# Interface changes in a minibinder against the hydrolase YfiT

The binder covers a mostly helical surface of the metal-dependent hydrolase YfiT from Cytophagales, where nonpolar side chains lie among charged ones and loops form the edges.

Target sequence: MTDLKFPIGPFTFQDSYTDEDIENMITSITAIPAMYRELTENLSDETLQKTYREGSWNIRQLVHHVADTHILHYMRLKKAVTEPSYDEATLIDINSWAVLPDAMVSSVEDSLVILEGVHKRYTTLARTLSDDQLLISYLHPVRKLRFNQKQAIAILEWHGRHHLAHIALALKN

Starting 67-residue minibinder: DDDDEEMDELAAELKVESKSMSTSDVVEILDKLLKAGNLKLAMVLIKEIRNRVDSGDDDGDEKSSKN

Here is the predicted structure of the unmutated complex.
Amino acid sequence: MTDLKFPIGPFTFQDSYTDEDIENMITSITAIPAMYRELTENLSDETLQKTYREGSWNIRQLVHHVADTHILHYMRLKKAVTEPSYDEATLIDINSWAVLPDAMVSSVEDSLVILEGVHKRYTTLARTLSDDQLLISYLHPVRKLRFNQKQAIAILEWHGRHHLAHIALALKN
Amino acid sequence: DDDDEEMDELAAELKVESKSMSTSDVVEILDKLLKAGNLKLAMVLIKEIRNRVDSGDDDGDEKSSKN
Repeated sequence: MTDLKFPIGPFTFQDSYTDEDIENMITSITAIPAMYRELTENLSDETLQKTYREGSWNIRQLVHHVADTHILHYMRLKKAVTEPSYDEATLIDINSWAVLPDAMVSSVEDSLVILEGVHKRYTTLARTLSDDQLLISYLHPVRKLRFNQKQAIAILEWHGRHHLAHIALALKN
Repeated sequence: DDDDEEMDELAAELKVESKSMSTSDVVEILDKLLKAGNLKLAMVLIKEIRNRVDSGDDDGDEKSSKN
């Protein structure tokens, strides 16, 4: 039976990643926006209101949430590699954001465009990081864990797949 | 190169086979492919799910000619 909350399992935090792991994750991140577009573009309002489990966000909210969160990851990467004093990851209140008027009513196209643009800019930057830059870390204040940029890339890549699975589950219902 | 060609053949086979699967089975296999990080094959199943949503076909062998 599929775990509806974690259909592909929770993120598994690894201590190290090979150069090949990093390249594969960046390639995956490049491919993700097209999958979101294929699954969600031009869906009716009725279909966009479907949920993957009782009480979960609906498909519209999920698409907007992924765009918002991936903007945040892009911002964190730029701050980490440009600001020596950036030691704590910037946070957002994902639950409050998911019920703002734009998240509840805006066309998914708005966030599909954001996701496509952000992933392009993110992967362009990520491919250029030196070994020293990949090891720059920040503290996630809620998780109480330090993440280097390799781990941040891995979380972004997982998060994209994670919510794609949620959308597919919601479309099944 | 050989991996790419083999993957293209697997995608073509999965495309054909997925049309006879129940929607529940398609989603279950999609979850496994996403977990494994096999996005090329995952996209095949995403397209099949989308075709079913567009046609209203929930389970199985009846598909519109537009699929």

Binder helix 2 lies along target Arg161, Leu164, Ala165, Leu169 and Lys172 and reaches the loop residue Ile8. Helix 3 covers the target from Ser28 to Leu43 and also meets Leu171. All structures and outcomes here come from computation, not from measurement. Each candidate is compared with the baseline, the best design so far.

## 1. R50N/V53I

In binder helix 3, Arg50 hydrogen-bonds to the backbone of target Glu38, Leu39 and Glu41, while Val53 touches target Leu171. The pair is predicted to be strongly deleterious. Asn50 reaches only target Glu38, and Ile53 moves to target Leu43. The lost backbone bonds are a likely cause, though neither change is isolated.

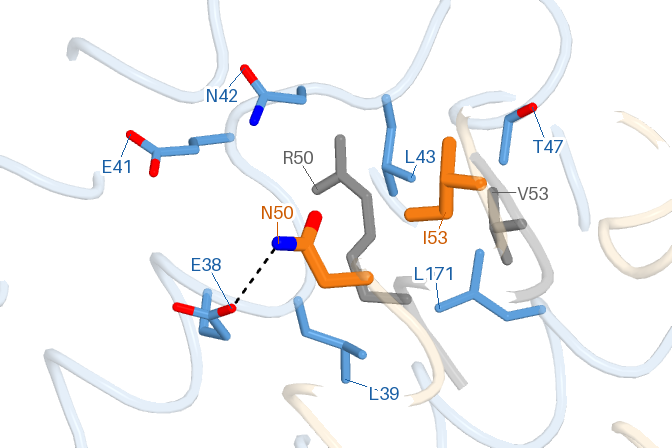
R50N/V53I, with old side chains gray, new ones orange, and target residues including Glu38, Leu43 and Leu171 blue. Each close-up shows one of several predicted models, with close polar atoms joined by dashes; the text goes by what most predictions agree on, which may be fewer bonds.

## 2. L34I

Binder Leu34, in helix 2, rests against target Leu164 and Ala165 and makes a backbone hydrogen bond to Arg161. Predicted affinity is much lower. Ile34 trades these contacts for packing against target Met35 and Arg161, suggesting that a β-branched side chain fits this spot poorly.

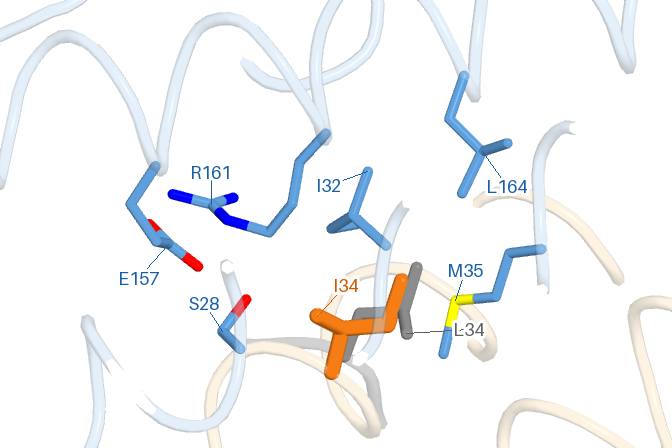
L34I near target Met35, Arg161 and Leu164, with the old binder laid onto the new pose.

## 3. L39P

Binder Leu39, in helix 3, contacts target Ser28, Met35 and Arg161. The change is predicted to be neutral, and the baseline stays. The pose shifts, bringing Pro39 against target Thr27 and Ala31. A new salt bridge from binder Asp31 to target Arg161 may offset the loss of binder Leu34's hydrogen bond.

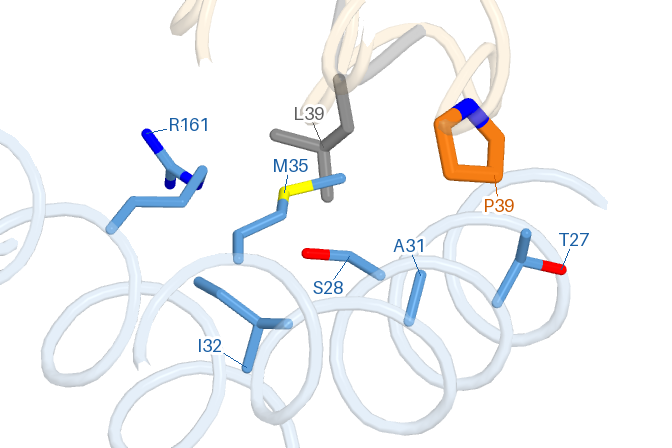
L39P beside target Thr27, Ala31, Met35 and Arg161.

## 4. L39H/I49L

Both positions lie in binder helix 3, where Leu39 meets target Ser28, Met35 and Arg161, and Ile49 meets target Leu171. This candidate has lower predicted affinity. His39 gains target Thr27 and Ala31 but loses Arg161, while Leu49 only grazes the target. Polar histidine may suit this patch less well, but either change could be responsible.

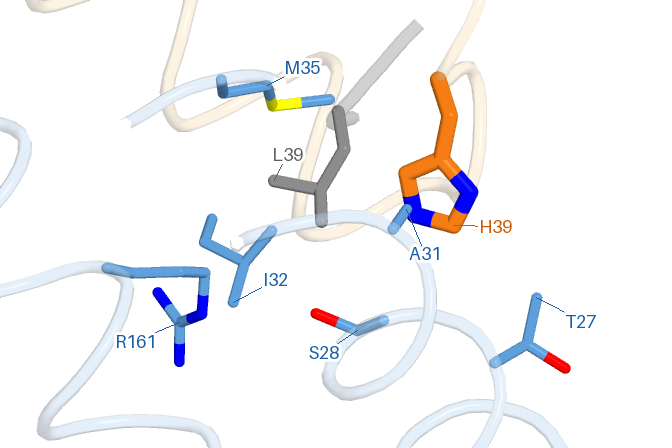
L39H with target Thr27, Ser28, Ala31 and Met35.

## 5. R50Q

Binder Arg50, which bonds to the target backbone and leans on target Leu43, now changes alone. The predicted effect is strongly deleterious, and the binder cannot be placed reliably. Glutamine probably lacks the reach and the array of donors needed to bridge several backbone carbonyls.

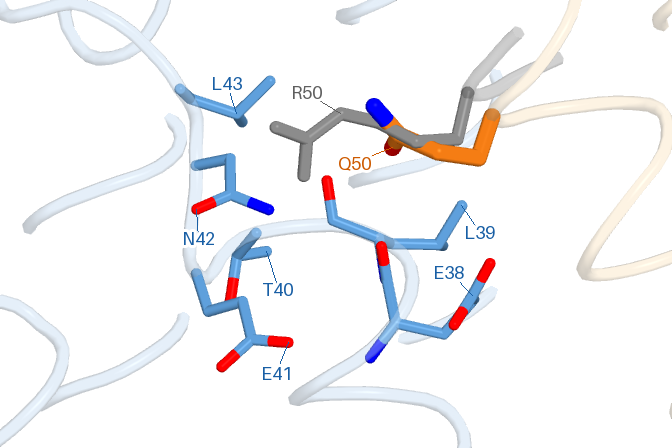
R50Q beside the target stretch from Glu38 to Leu43.

## 6. I49L/D58M

Binder Ile49 touches target Leu171, whereas Asp58, in a binder loop, has no stable contact. Together the changes are predicted to be beneficial, and both enter the baseline. Leu49 spans target Ala168 and Leu171, and Met58 reaches target Lys172. Added nonpolar packing plausibly explains the gain, which cannot be assigned to either change alone.

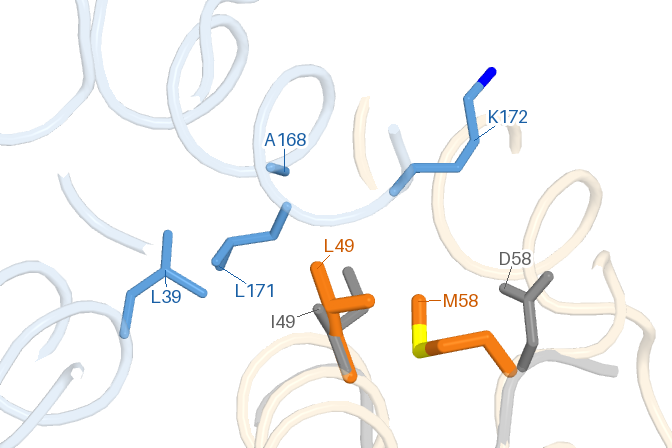
I49L/D58M with target Leu39, Ala168, Leu171 and Lys172.

## 7. M43V

Binder Met43, in helix 3, lies across target Ala34, Met35 and Glu38. Predicted affinity is lower with valine. Val43 retains only target Met35 and seems too short to cover the patch.

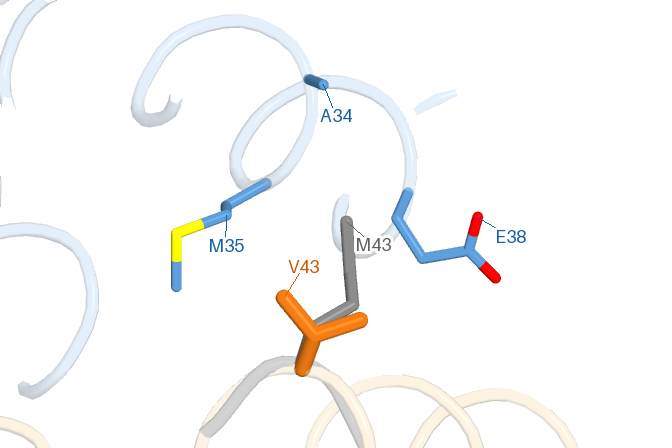
M43V facing target Ala34, Met35 and Glu38.

## 8. K35P

In binder helix 2, Lys35 sits against target Ile8. Proline is predicted to be strongly deleterious. It keeps that contact, although binder Leu39 loses target Arg161. The modest contact differences explain little; proline may instead strain the helix.

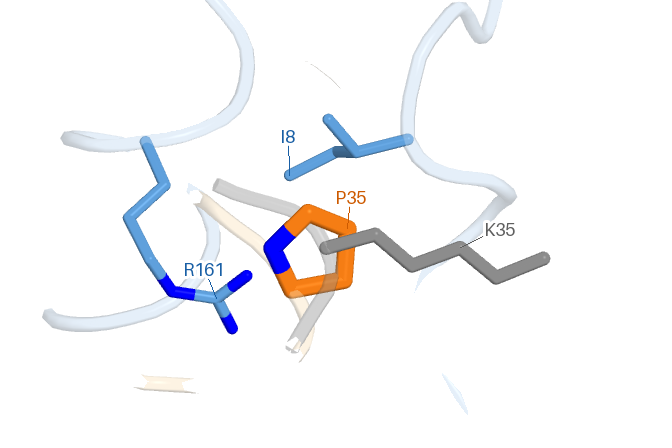
K35P near target Ile8 and Arg161.

## 9. K35Y

Tyrosine replaces the same binder lysine next to target Ile8. Predicted affinity is about the same, so the baseline keeps lysine. Tyr35 still touches target Ile8 and adds a backbone hydrogen bond to Arg161. The position apparently allows some variety, provided the residue suits a helix.

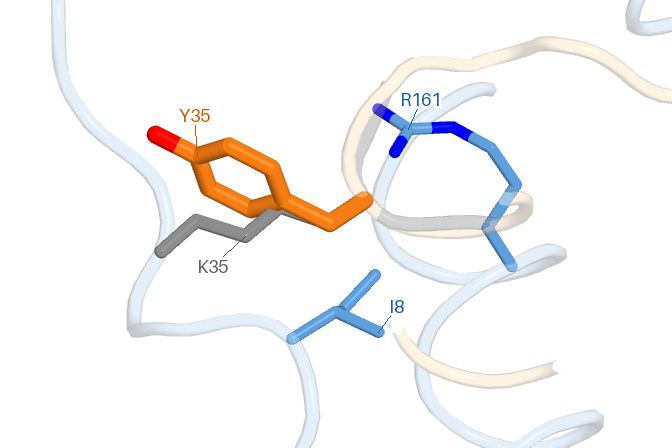
K35Y near target Ile8 and Arg161.

## 10. I46W

Binder Ile46, in helix 3, nestles against target Met35, Glu38 and Leu39. Predicted affinity is far lower. No dependable pose emerges, probably because the indole ring is too large for this central site.

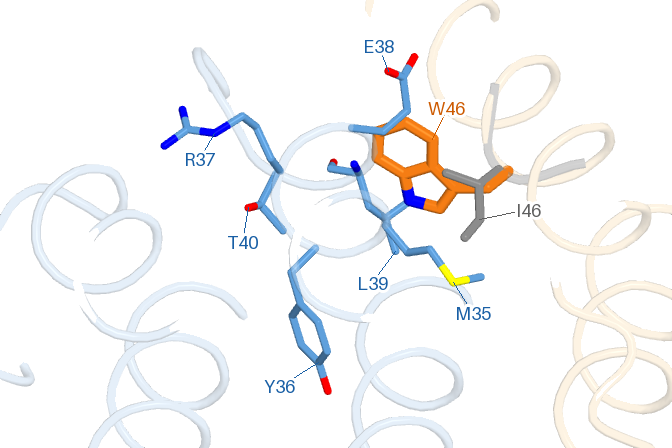
I46W near target Met35, Glu38 and Leu39, with the variant laid onto the baseline pose.

## 11. V53T

Binder Val53 makes a nonpolar contact with target Leu171. The change is predicted to be deleterious. Thr53 touches target Leu43 as well, but binder Leu49 leaves target Ala168 and Leu171, and binder Arg50 exchanges one backbone bond for a salt bridge with target Glu38. A hydroxyl among leucines may unsettle the surrounding packing.

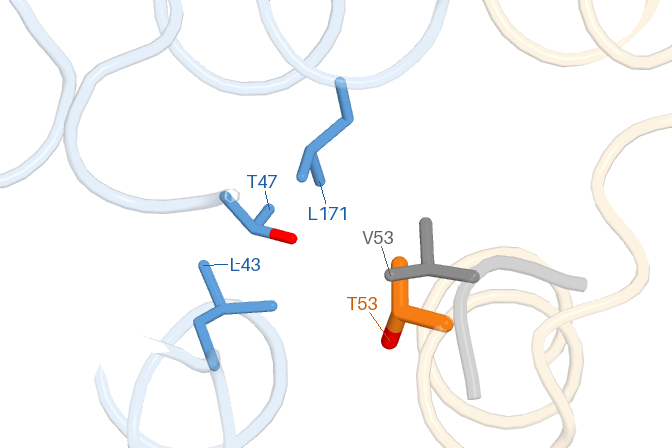
V53T with target Leu43, Thr47 and Leu171.

## 12. L39K/V53I

Binder Leu39 lies against target Ser28, Met35 and Arg161, and binder Val53 against target Leu171. The combination has much lower predicted affinity. Lys39 touches only target Ala31, Ile53 keeps Leu171, and binder Met58 loses target Lys172. A positive charge near target Arg161 may be unfavorable, although the bulkier Ile53 could contribute.

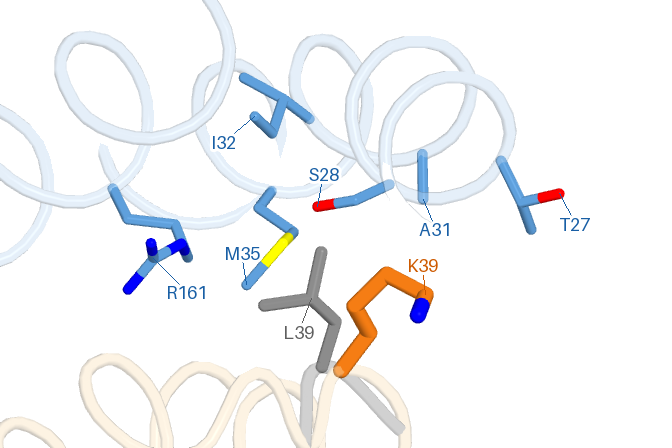
L39K beside target Ser28, Ala31, Met35 and Arg161.

## 13. L30R

Binder Leu30, in helix 2, only brushes target Ala168. Arginine here is predicted to be strongly deleterious, and the pose becomes uncertain. So slight a contact does not explain this; a long, charged side chain may crowd the interface or disturb the binder's fold.

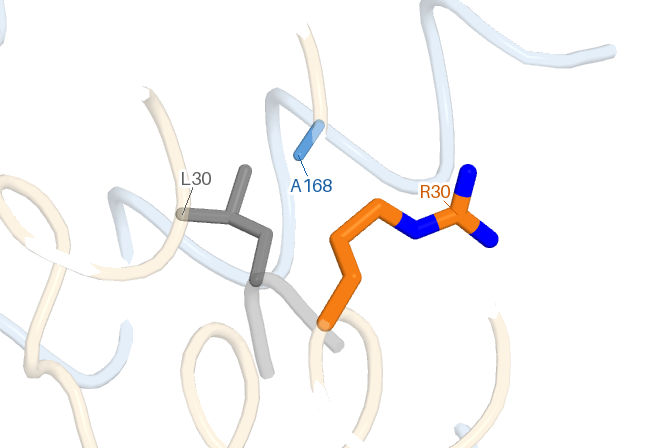
L30R near target Ala168, with the variant laid onto the baseline pose.

## 14. I46Y/V53W

Aromatic residues replace binder Ile46, which contacts target Met35, Glu38 and Leu39, and binder Val53, which contacts target Leu171. Predicted affinity is far lower, with no reliable placement of the binder. Excess bulk at position 46 would agree with I46W, but the role of Trp53 is unresolved.

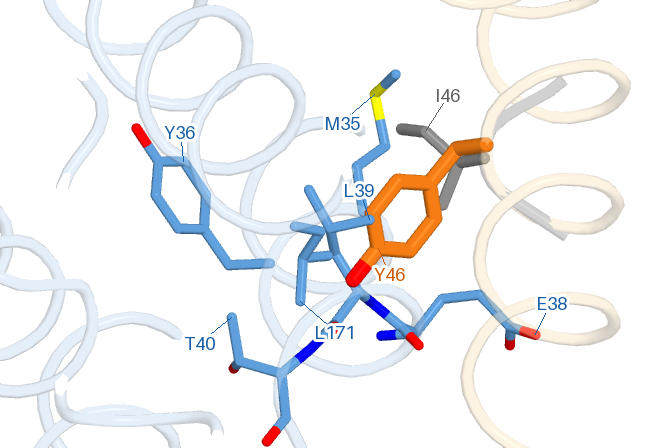
I46Y near target Met35, Glu38 and Leu39, with the variant laid onto the baseline pose.

## 15. D31I

Binder Asp31, in helix 2, makes only glancing contact with target Thr2, Pro7, Ile8, Ala165 and Leu169. Predicted affinity is higher, and the change joins the baseline. Ile31 settles against target Pro7, Ala165 and Leu169, although binder Thr23 loses target Lys172. This nonpolar patch probably suits a hydrocarbon side chain better than a carboxylate.

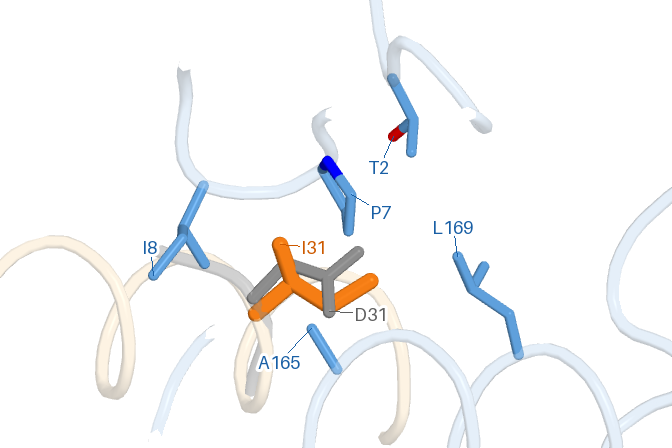
D31I among target Thr2, Pro7, Ile8, Ala165 and Leu169.

## 16. E62L

Glu62 lies in a binder loop without lasting target contact. The change is predicted to be neutral and is not kept. Leu62 likewise finds no steady partner, which probably explains the result.

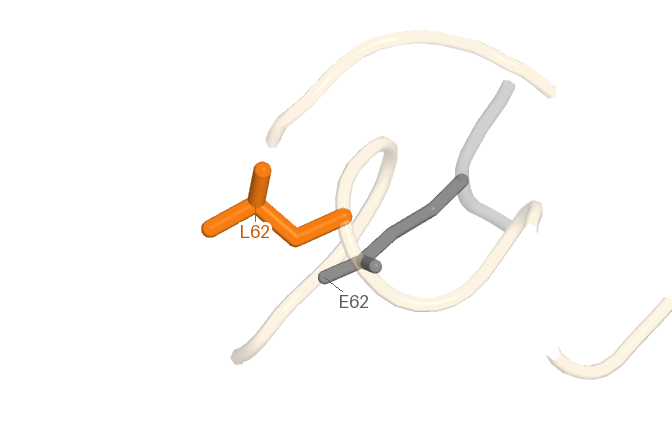
E62L, with the old binder laid onto the new pose and no target residue close enough to draw.

## Final design and target preferences

The best design carries D31I/I49L/D58M. Its interface is modelled with confidence, and its predicted affinity is higher than that of the starting design.

Final sequence: DDDDEEMDELAAELKVESKSMSTSDVVEILIKLLKAGNLKLAMVLIKELRNRVDSGDMDGDEKSSKN

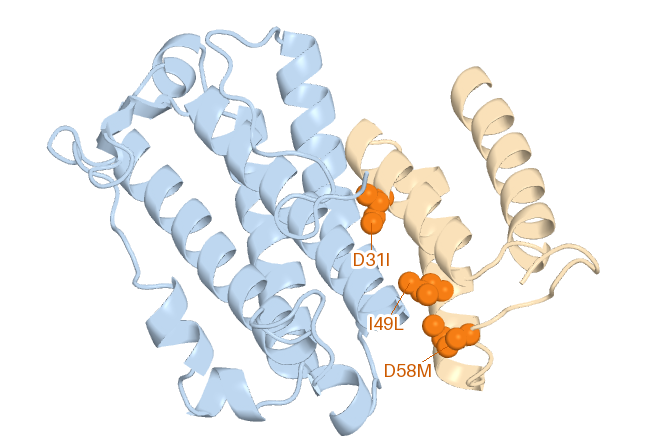
The final complex, with the target pale blue, the binder pale orange and the D31I/I49L/D58M side chains as orange spheres.

The predictions favor a largely nonpolar binder face with one polar anchor, Arg50, bonded to the backbone of target Glu38, Leu39 and Glu41. On binder helix 3, they favor a long Met43 and a compact Ile46 over target Met35, Val53 against target Leu171, and a nonpolar residue at position 39. On helix 2, they favor Leu34 against target Leu164 and Ile31 against target Pro7, Ala165 and Leu169. Binder Leu49 and Met58 are supported only as a pair, and of the two only Leu49 keeps steady contacts in the final model.

Binder positions 35 and 62 tolerate some variation. The predictions disfavor shorter side chains at 43 or 50, aromatic bulk at 46, isoleucine at 34, proline at 35, threonine at 53, arginine at 30 and, less certainly, histidine or lysine at 39.